Student: The site on this bacterial fluoroacetyl-CoA thioesterase mixes exposed strand backbone, nonpolar side chains and charges of both signs. How can a 70-residue minibinder cover the greasy parts while satisfying the polar groups among them?

The target sequence: MSAEIKPGLKGEARIKVDENSTAITYESGSVRVFATPAMVRLMEKAALSSVDPLLEPGLTTVGTKVEVKHLSATPVGMEVVVTSRLVEADGKRLLFEVEARDEAELIGSGLHERFIVKKESFLKRTEGKLTSR

The starting binder: SKEEAIAEEAAMLFEENLPRMLRLMPPFLGDGWSFLIEYDVYDGLFELKARARTAAGEIVFKSIIRRLSQ

Predicted structure:
Amino acid sequence: MSAEIKPGLKGEARIKVDENSTAITYESGSVRVFATPAMVRLMEKAALSSVDPLLEPGLTTVGTKVEVKHLSATPVGMEVVVTSRLVEADGKRLLFEVEARDEAELIGSGLHERFIVKKESFLKRTEGKLTSR
Amino acid sequence: SKEEAIAEEAAMLFEENLPRMLRLMPPFLGDGWSFLIEYDVYDGLFELKARARTAAGEIVFKSIIRRLSQ
């Protein structure tokens, strides 16, 4: 690790809910509200953005666990803000607490785990699919 | 090491399959729904499970199994 990745590291991500982030668009429901998959993606973005710039070149993180509650619906037109906080770092495994709020209230919270991987390993695995078809 | 390669492959498999697992989640209900997506590695296999908890109980509604290349 080329930087200090330790508990207390924070991240943030925001989205204004629009048609592209609703349950209808994500095929997770038929209601025009902020979709659970969109909330999880925003939580991943917050955690990723807090840690990946601190990694040595050629490294990135990928998600390895999602355990969250989606507590309240958010209509199209509202902003959602997600915050993340690194709570455990154990070798290549990073555990984050994540929280989502809309303009009115807490709408989601939970745990997100990421794992440090080599970008080249991912590319090699992807290219391997071509040679094994 | 082989253990490290297995861990990295498992993490990549999780990332590859997460969008499909998320589509299996119930729509928002607002009453204490929690969602758990996690994996196990055993016997050369990767097993990814999607679970949901509601006020009424827990539902396990998807498992994806893949053979590891390591």
């Amino acid at each position: 690790m080329s930087a200090e990745i330790k508990p207390g590291l924070k991240g943030e991500a925001r989205i204004k809910v629009d048609e592209n982030s609703t349950a209808i668009t994500y095929e997770s429901g038929s209601v025009r509200v902020f979709a659970t998959p969109a909330m999880v993606r925003l939580m991943e973005k917050a955690a990723l953005s807090s840690v990946d710039p601190l990694l040595e070149p050629g490294l990135t993180t990928v998600g390895t666990k999602v355990e969250v509650k989606h507590l309240s619906a958010t209509p199209v037109g509202m902003e959602v803000v997600v915050t993340s906080r690194l709570v455990e770092a154990d070798g290549k495994r990073l555990l984050f607490e994540v929280e989502a709020r809309d303009e009115a209230e807490l709408i989601g919270s939970g745990l997100h785990e990421r794992f440090i991987v080599k970008k080249e390993s991912f590319l090699k695995r992807t290219e391997g699919k071509l040679t094994s078809r | 090491s082989k253990e490290e390669a297995i861990a990295e492959e498992a993490a990549m498999l999780f990332e590859e399959n997460l969008p499909r697992m998320l589509r299996l989640m119930p729509p928002f209900l607002g009453d204490g729904w929690s969602f758990l997506i996690e994996y196990d590695v055993y016997d050369g296999l990767f097993e990814l499970k999607a679970r949901a908890r509601t006020a009424a109980g827990e539902i396990v509604f998807k498992s994806i199994i893949r053979r590891l290349s390591q």

Tutor: We can compare each variant with the parent sequence, the best design up to that point. The structures, and every verdict on whether a swap strengthens, weakens or maintains binding, are computed rather than measured.

Student: What does L13F do in the binder's first helix?

Tutor: It is predicted to be tolerated, without gain, so the parent sequence stays. Leucine rests against target R125, whereas phenylalanine finds no steady partner. Some nearby helix contacts shift or disappear, apparently at little cost.

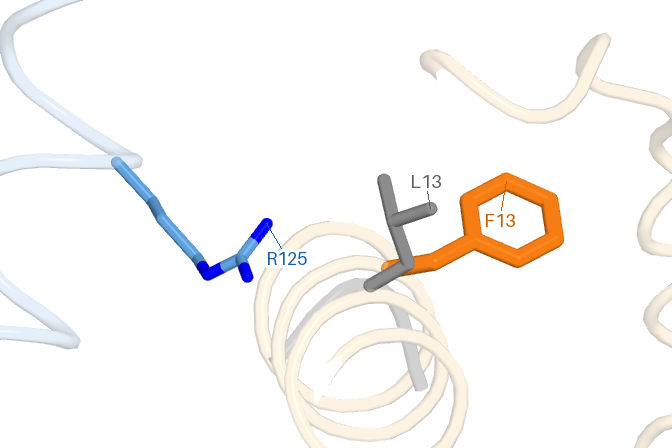
L13F beside target R125, with the old side chain gray, the new one orange and target residues blue. The close-ups each come from a single predicted structure, whose polar contacts are dashed; the text goes by what most predictions agree on, which may be fewer bonds.

Student: And A11L, in the same helix?

Tutor: The calculation disfavors it. Binder A11 sits against target F115, and with leucine the binder cannot be placed reliably. Crowding is plausible, but there is no trustworthy structure to confirm it.

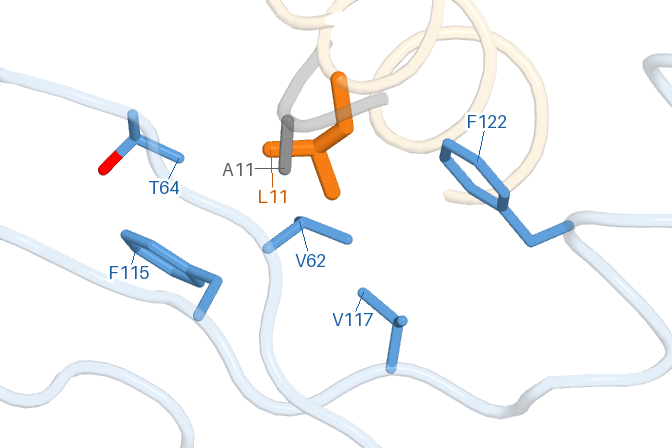
A11L with target V62, T64, F115, V117 and F122.

Student: What about D31P, in the loop after that helix?

Tutor: That swap is favored and enters the parent sequence. Aspartate has no stable contact, while proline brushes target H70 and L71, and binder L22 gains contact with target R41. Proline's restricted backbone may help set the loop's shape.

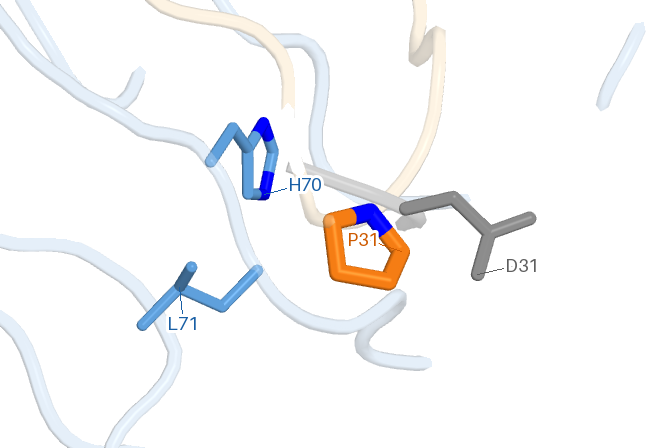
D31P near target H70 and L71.

Student: How does F28Y fare, at the helix's end?

Tutor: By the model, binding is about equally likely, so phenylalanine stays. Both rings lie against target H70 and S72. Tyrosine gives up target L71 and hydrogen-bonds to the backbone of A73, seemingly an even exchange.

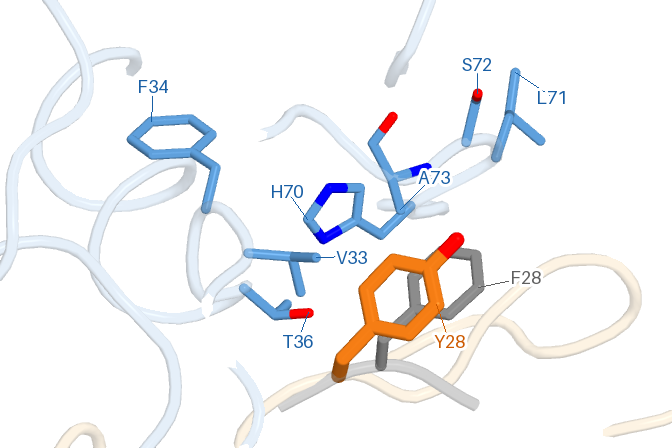
F28Y with target residues including H70, L71, S72 and A73.

Student: What happens with two helix swaps, E15D/P26A?

Tutor: This variant is far more likely to bind, by the model, and becomes the parent sequence. The shorter acid still meets target V62 and here avoids the like charge of target E44, though that proximity returns in other predictions. Alanine settles against target S28, which proline only grazes. The binder's loop also adjusts: L29 contacts target T36, the G30 backbone hydrogen-bonds to it, and P31 rests on target H70. Neither swap can be credited alone.

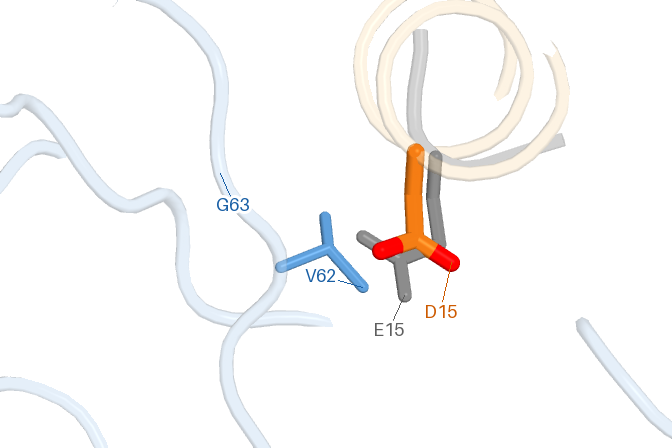
E15D beside target V62 and G63.

Student: And F14Q, midway along the helix?

Tutor: It is predicted to be severely damaging. Phenylalanine spans G63, T64 and K65 on the target strand, while glutamine reaches only T64. A broad ring probably covers this stretch better than a flexible amide.

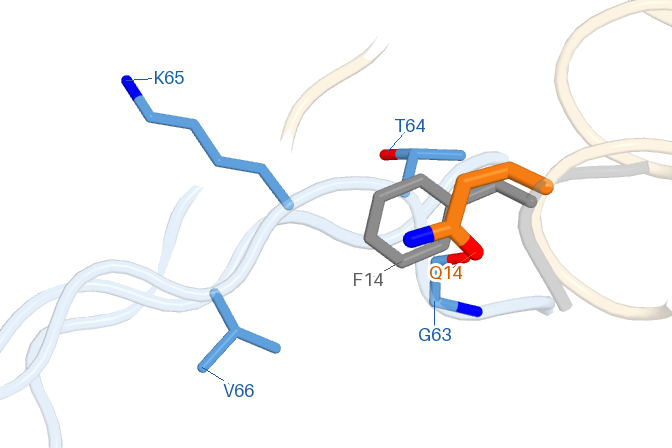
F14Q against target G63, T64, K65 and V66.

Student: What about A11E/L29K, in the helix and loop?

Tutor: The calculation strongly disfavors the pair. In the parent sequence, A11 meets target F115 and L29 meets target T36, but the variant has no dependable bound arrangement. Burying either new charge could be costly, and their effects cannot be separated.

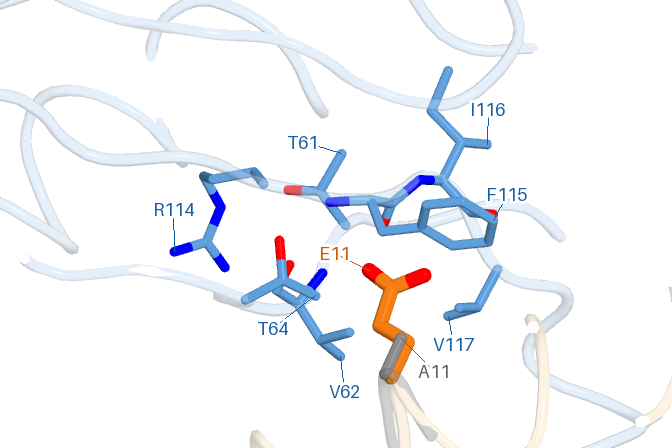
A11E, with the variant laid onto the earlier design's pose, near target V62, T64, F115 and V117.

Student: How about E9A/L36F, in the helix and first strand?

Tutor: By the model, it is much less likely to bind. Alanine removes a salt bridge to target R125, while phenylalanine keeps leucine's partners, target K65 and E67. Either the lost charge or the added bulk could be responsible, and a new contact between binder L18 and target V66 does not compensate.

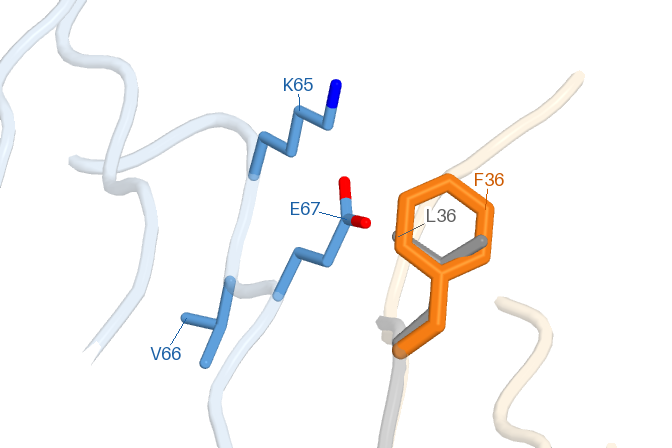
L36F beside target K65, V66 and E67.

Student: What does W33S do in that strand?

Tutor: It is predicted to be advantageous and is carried forward. Both residues pair with target H70 through backbone hydrogen bonding, which needs no large side chain. The contacts do not explain the gain; binder M12 and L22 even lose touch with target V117 and P37, respectively.

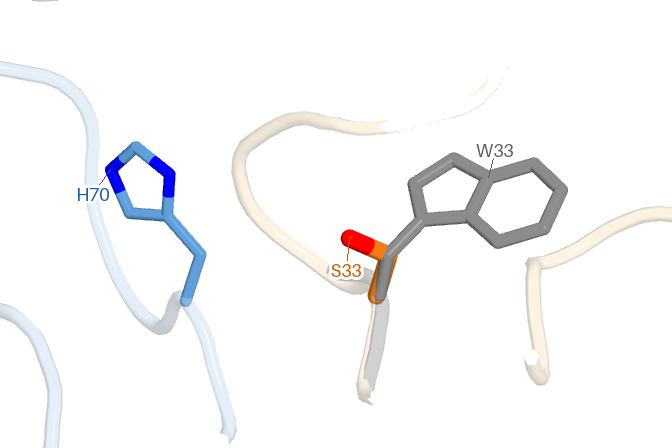
W33S next to target H70.

Student: And F14L/L29Q, back in the helix and loop?

Tutor: That combination is heavily disfavored by the calculation. Glutamine preserves the loop's contact with target T36, but leucine at binder position 14 keeps only target T64, losing G63 and K65. The resemblance to F14Q suggests that the ring matters, although L29Q may contribute.

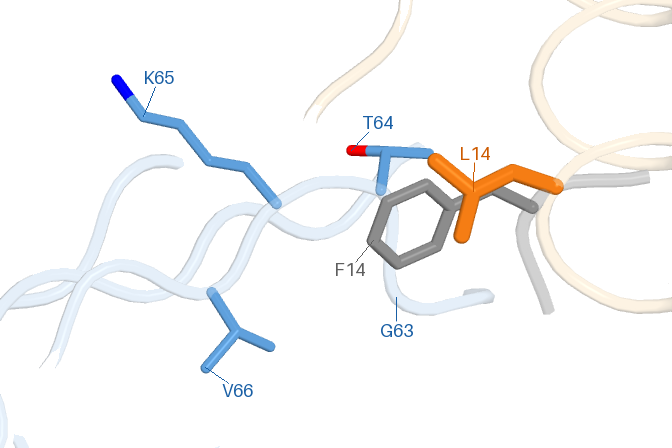
F14L against target G63, T64, K65 and V66.

Student: What comes of A7E/E38T, in the helix and strand?

Tutor: The prediction is essentially unchanged, and neither swap is kept. Glutamate touches target F115 as alanine does. Threonine lies against target K65, which the original glutamate only skims, and binder Y39 gains a hydrogen bond to target R93. Extra contacts need not bring an advantage.

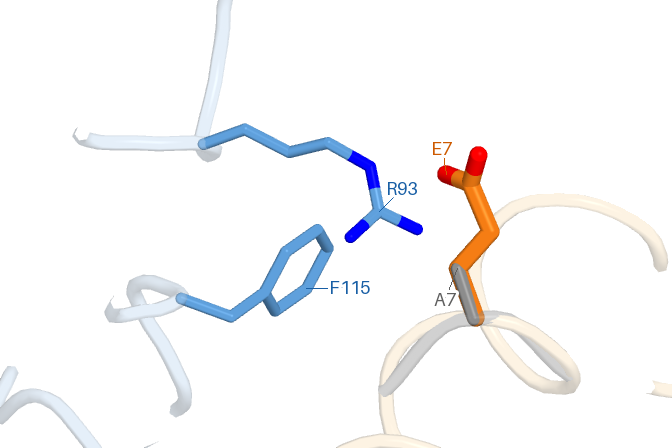
A7E near target R93 and F115.

Student: How does G32H fare, where the strand begins?

Tutor: The calculation is indifferent, so glycine remains. Histidine retains the backbone pairing with target H70 and adds a hydrogen bond to the backbone of L71. That bond may merely repay the cost of shedding water.

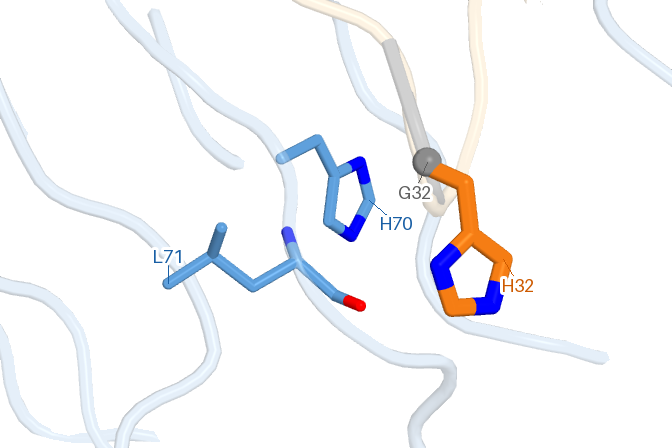
G32H with target H70 and L71.

Student: What about L18P/L29P, in the helix and loop?

Tutor: The predicted damage is large. Binder L18 lightly touches target E44 and V66, and proline keeps only the former. Binder position 29 loosens against target T36, and helix contacts with target F115, S121 and R125 disappear. Proline lacks the backbone hydrogen donor a helix needs, so distortion is plausible, but the loop swap could also hurt.

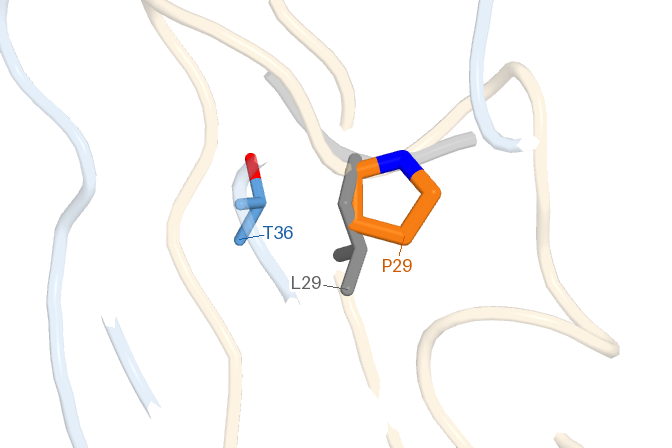
L29P beside target T36.

Student: And E16G, within the helix?

Tutor: It comes out neutral in the calculation and is not adopted. Glycine loses the salt bridge to target R125, and binder E9 loses its own as well. These bridges therefore look dispensable here, which cautions against blaming E9A alone for the E9A/L36F result.

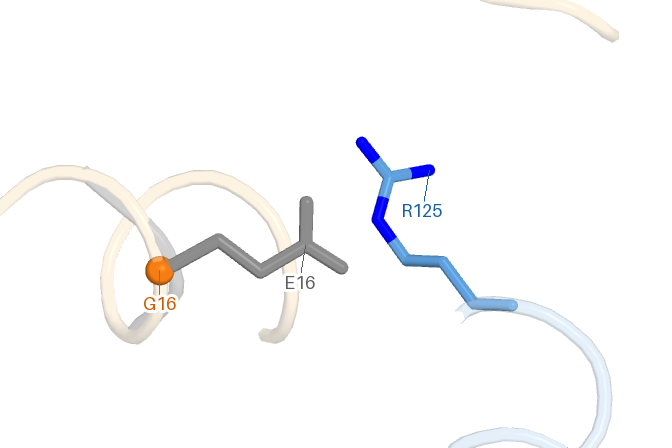
E16G near target R125.

Student: What do the helix swaps A7I/L22F do?

Tutor: They make binding less likely, by the model. Isoleucine maintains contact with target F115, and phenylalanine reaches target P37 in addition to leucine's partner, V40. The contacts offer no clear reason for the decline, though either larger side chain might fit awkwardly.

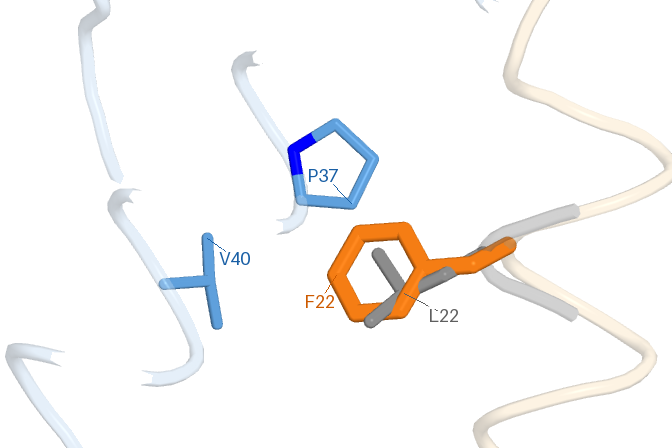
L22F with target P37 and V40.

Student: What about A7E by itself?

Tutor: It is predicted to be tolerated, leaving the parent sequence as it is. The contact with target F115 persists, perhaps through glutamate's nonpolar stem.

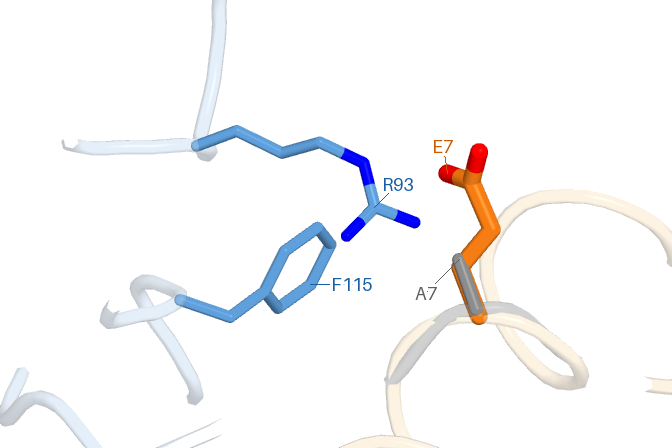
A7E alone, beside target R93 and F115.

Student: And L36I, on the strand?

Tutor: The model has no real preference, so leucine stays. Both isomers lie against target K65 and E67, suggesting that different branching is acceptable at this size.

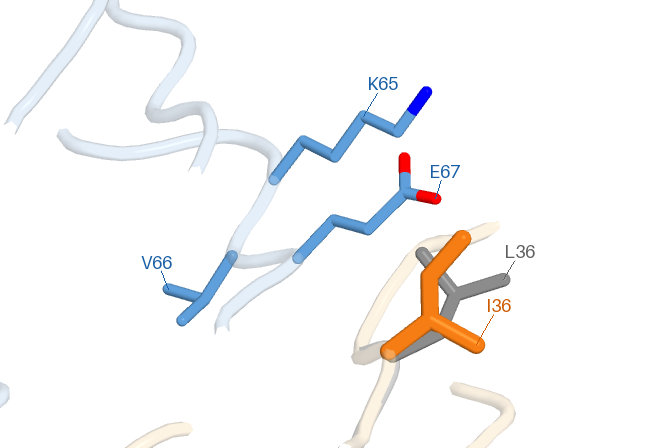
L36I against target K65, V66 and E67.

Student: How does A7R/L13M fare in the helix?

Tutor: Predicted binding is about the same, and the pair is not retained. Arginine still meets target F115, methionine takes over leucine's contact with target R125, and binder E4 gains a salt bridge to target K92. Binder position 7 thus seems to accept either charge.

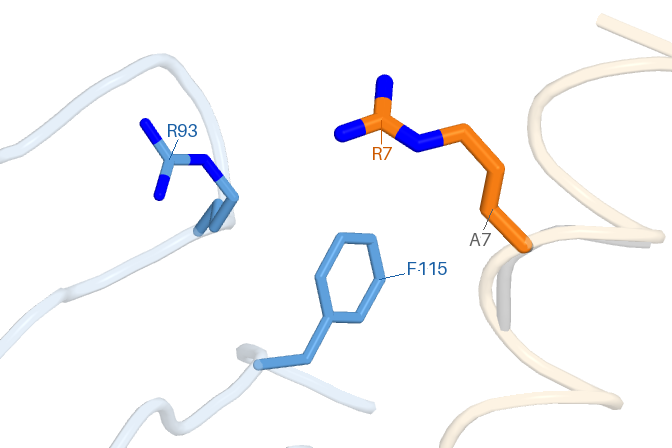
A7R near target R93 and F115.

Student: What about L22G/G30L, in the helix and loop?

Tutor: This variant is strongly disfavored by the calculation. Removing the binder's L22 side chain loses the contact with target V40. Leucine at binder position 30 only grazes its surroundings, and the backbone hydrogen bond to target T36 passes to binder L29. Lost packing, a floppier helix or a strained loop could each contribute.

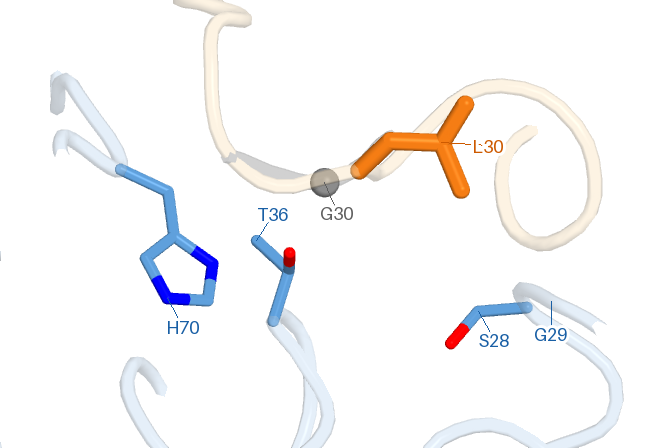
G30L among target S28, G29, T36 and H70.

Student: Which design comes out best overall?

Tutor: The one carrying E15D/P26A/D31P/W33S. By the model, it is far more likely to bind than the start, and its interface is predicted with confidence.

Its sequence: SKEEAIAEEAAMLFDENLPRMLRLMAPFLGPGSSFLIEYDVYDGLFELKARARTAAGEIVFKSIIRRLSQ

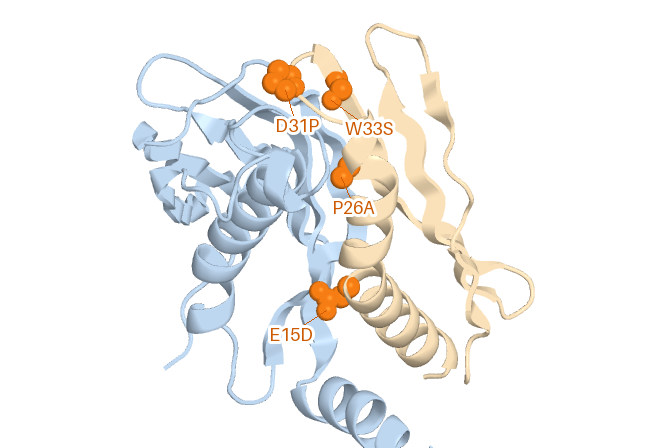
The whole final complex, with the target pale blue, the binder pale orange and side chains that differ from the start as orange spheres.

Student: So what does this target want from a binder?

Tutor: The predictions favor a strand paired with the target's backbone and a helix lying alongside. Binder G32, S33, F35 and I37 hydrogen-bond along target H70, V68 and V66, with serine preferred over tryptophan at 33 and either leucine or isoleucine at 36.

On the binder's helix, they favor aromatic F14 across target G63 to K65 and small A11 against target F115. Binder M12 meets target F122, and binder L22 meets target V40. The binder's D15 and A26 are favored as a pair. In its loop, proline is preferred over aspartate at 31, while L29 and G30 hold target T36, although those two are only varied alongside other swaps.

Binder positions 7, 13 and 16 look more permissive, and extra hydrogen bonds or salt bridges bring little by themselves. The predictions argue against enlarging binder A11 or removing the F14 ring. On the less direct evidence of paired swaps, they also discourage proline in mid-helix, charge at binder positions 11 and 29, and large changes in size at 22, 30 and 36.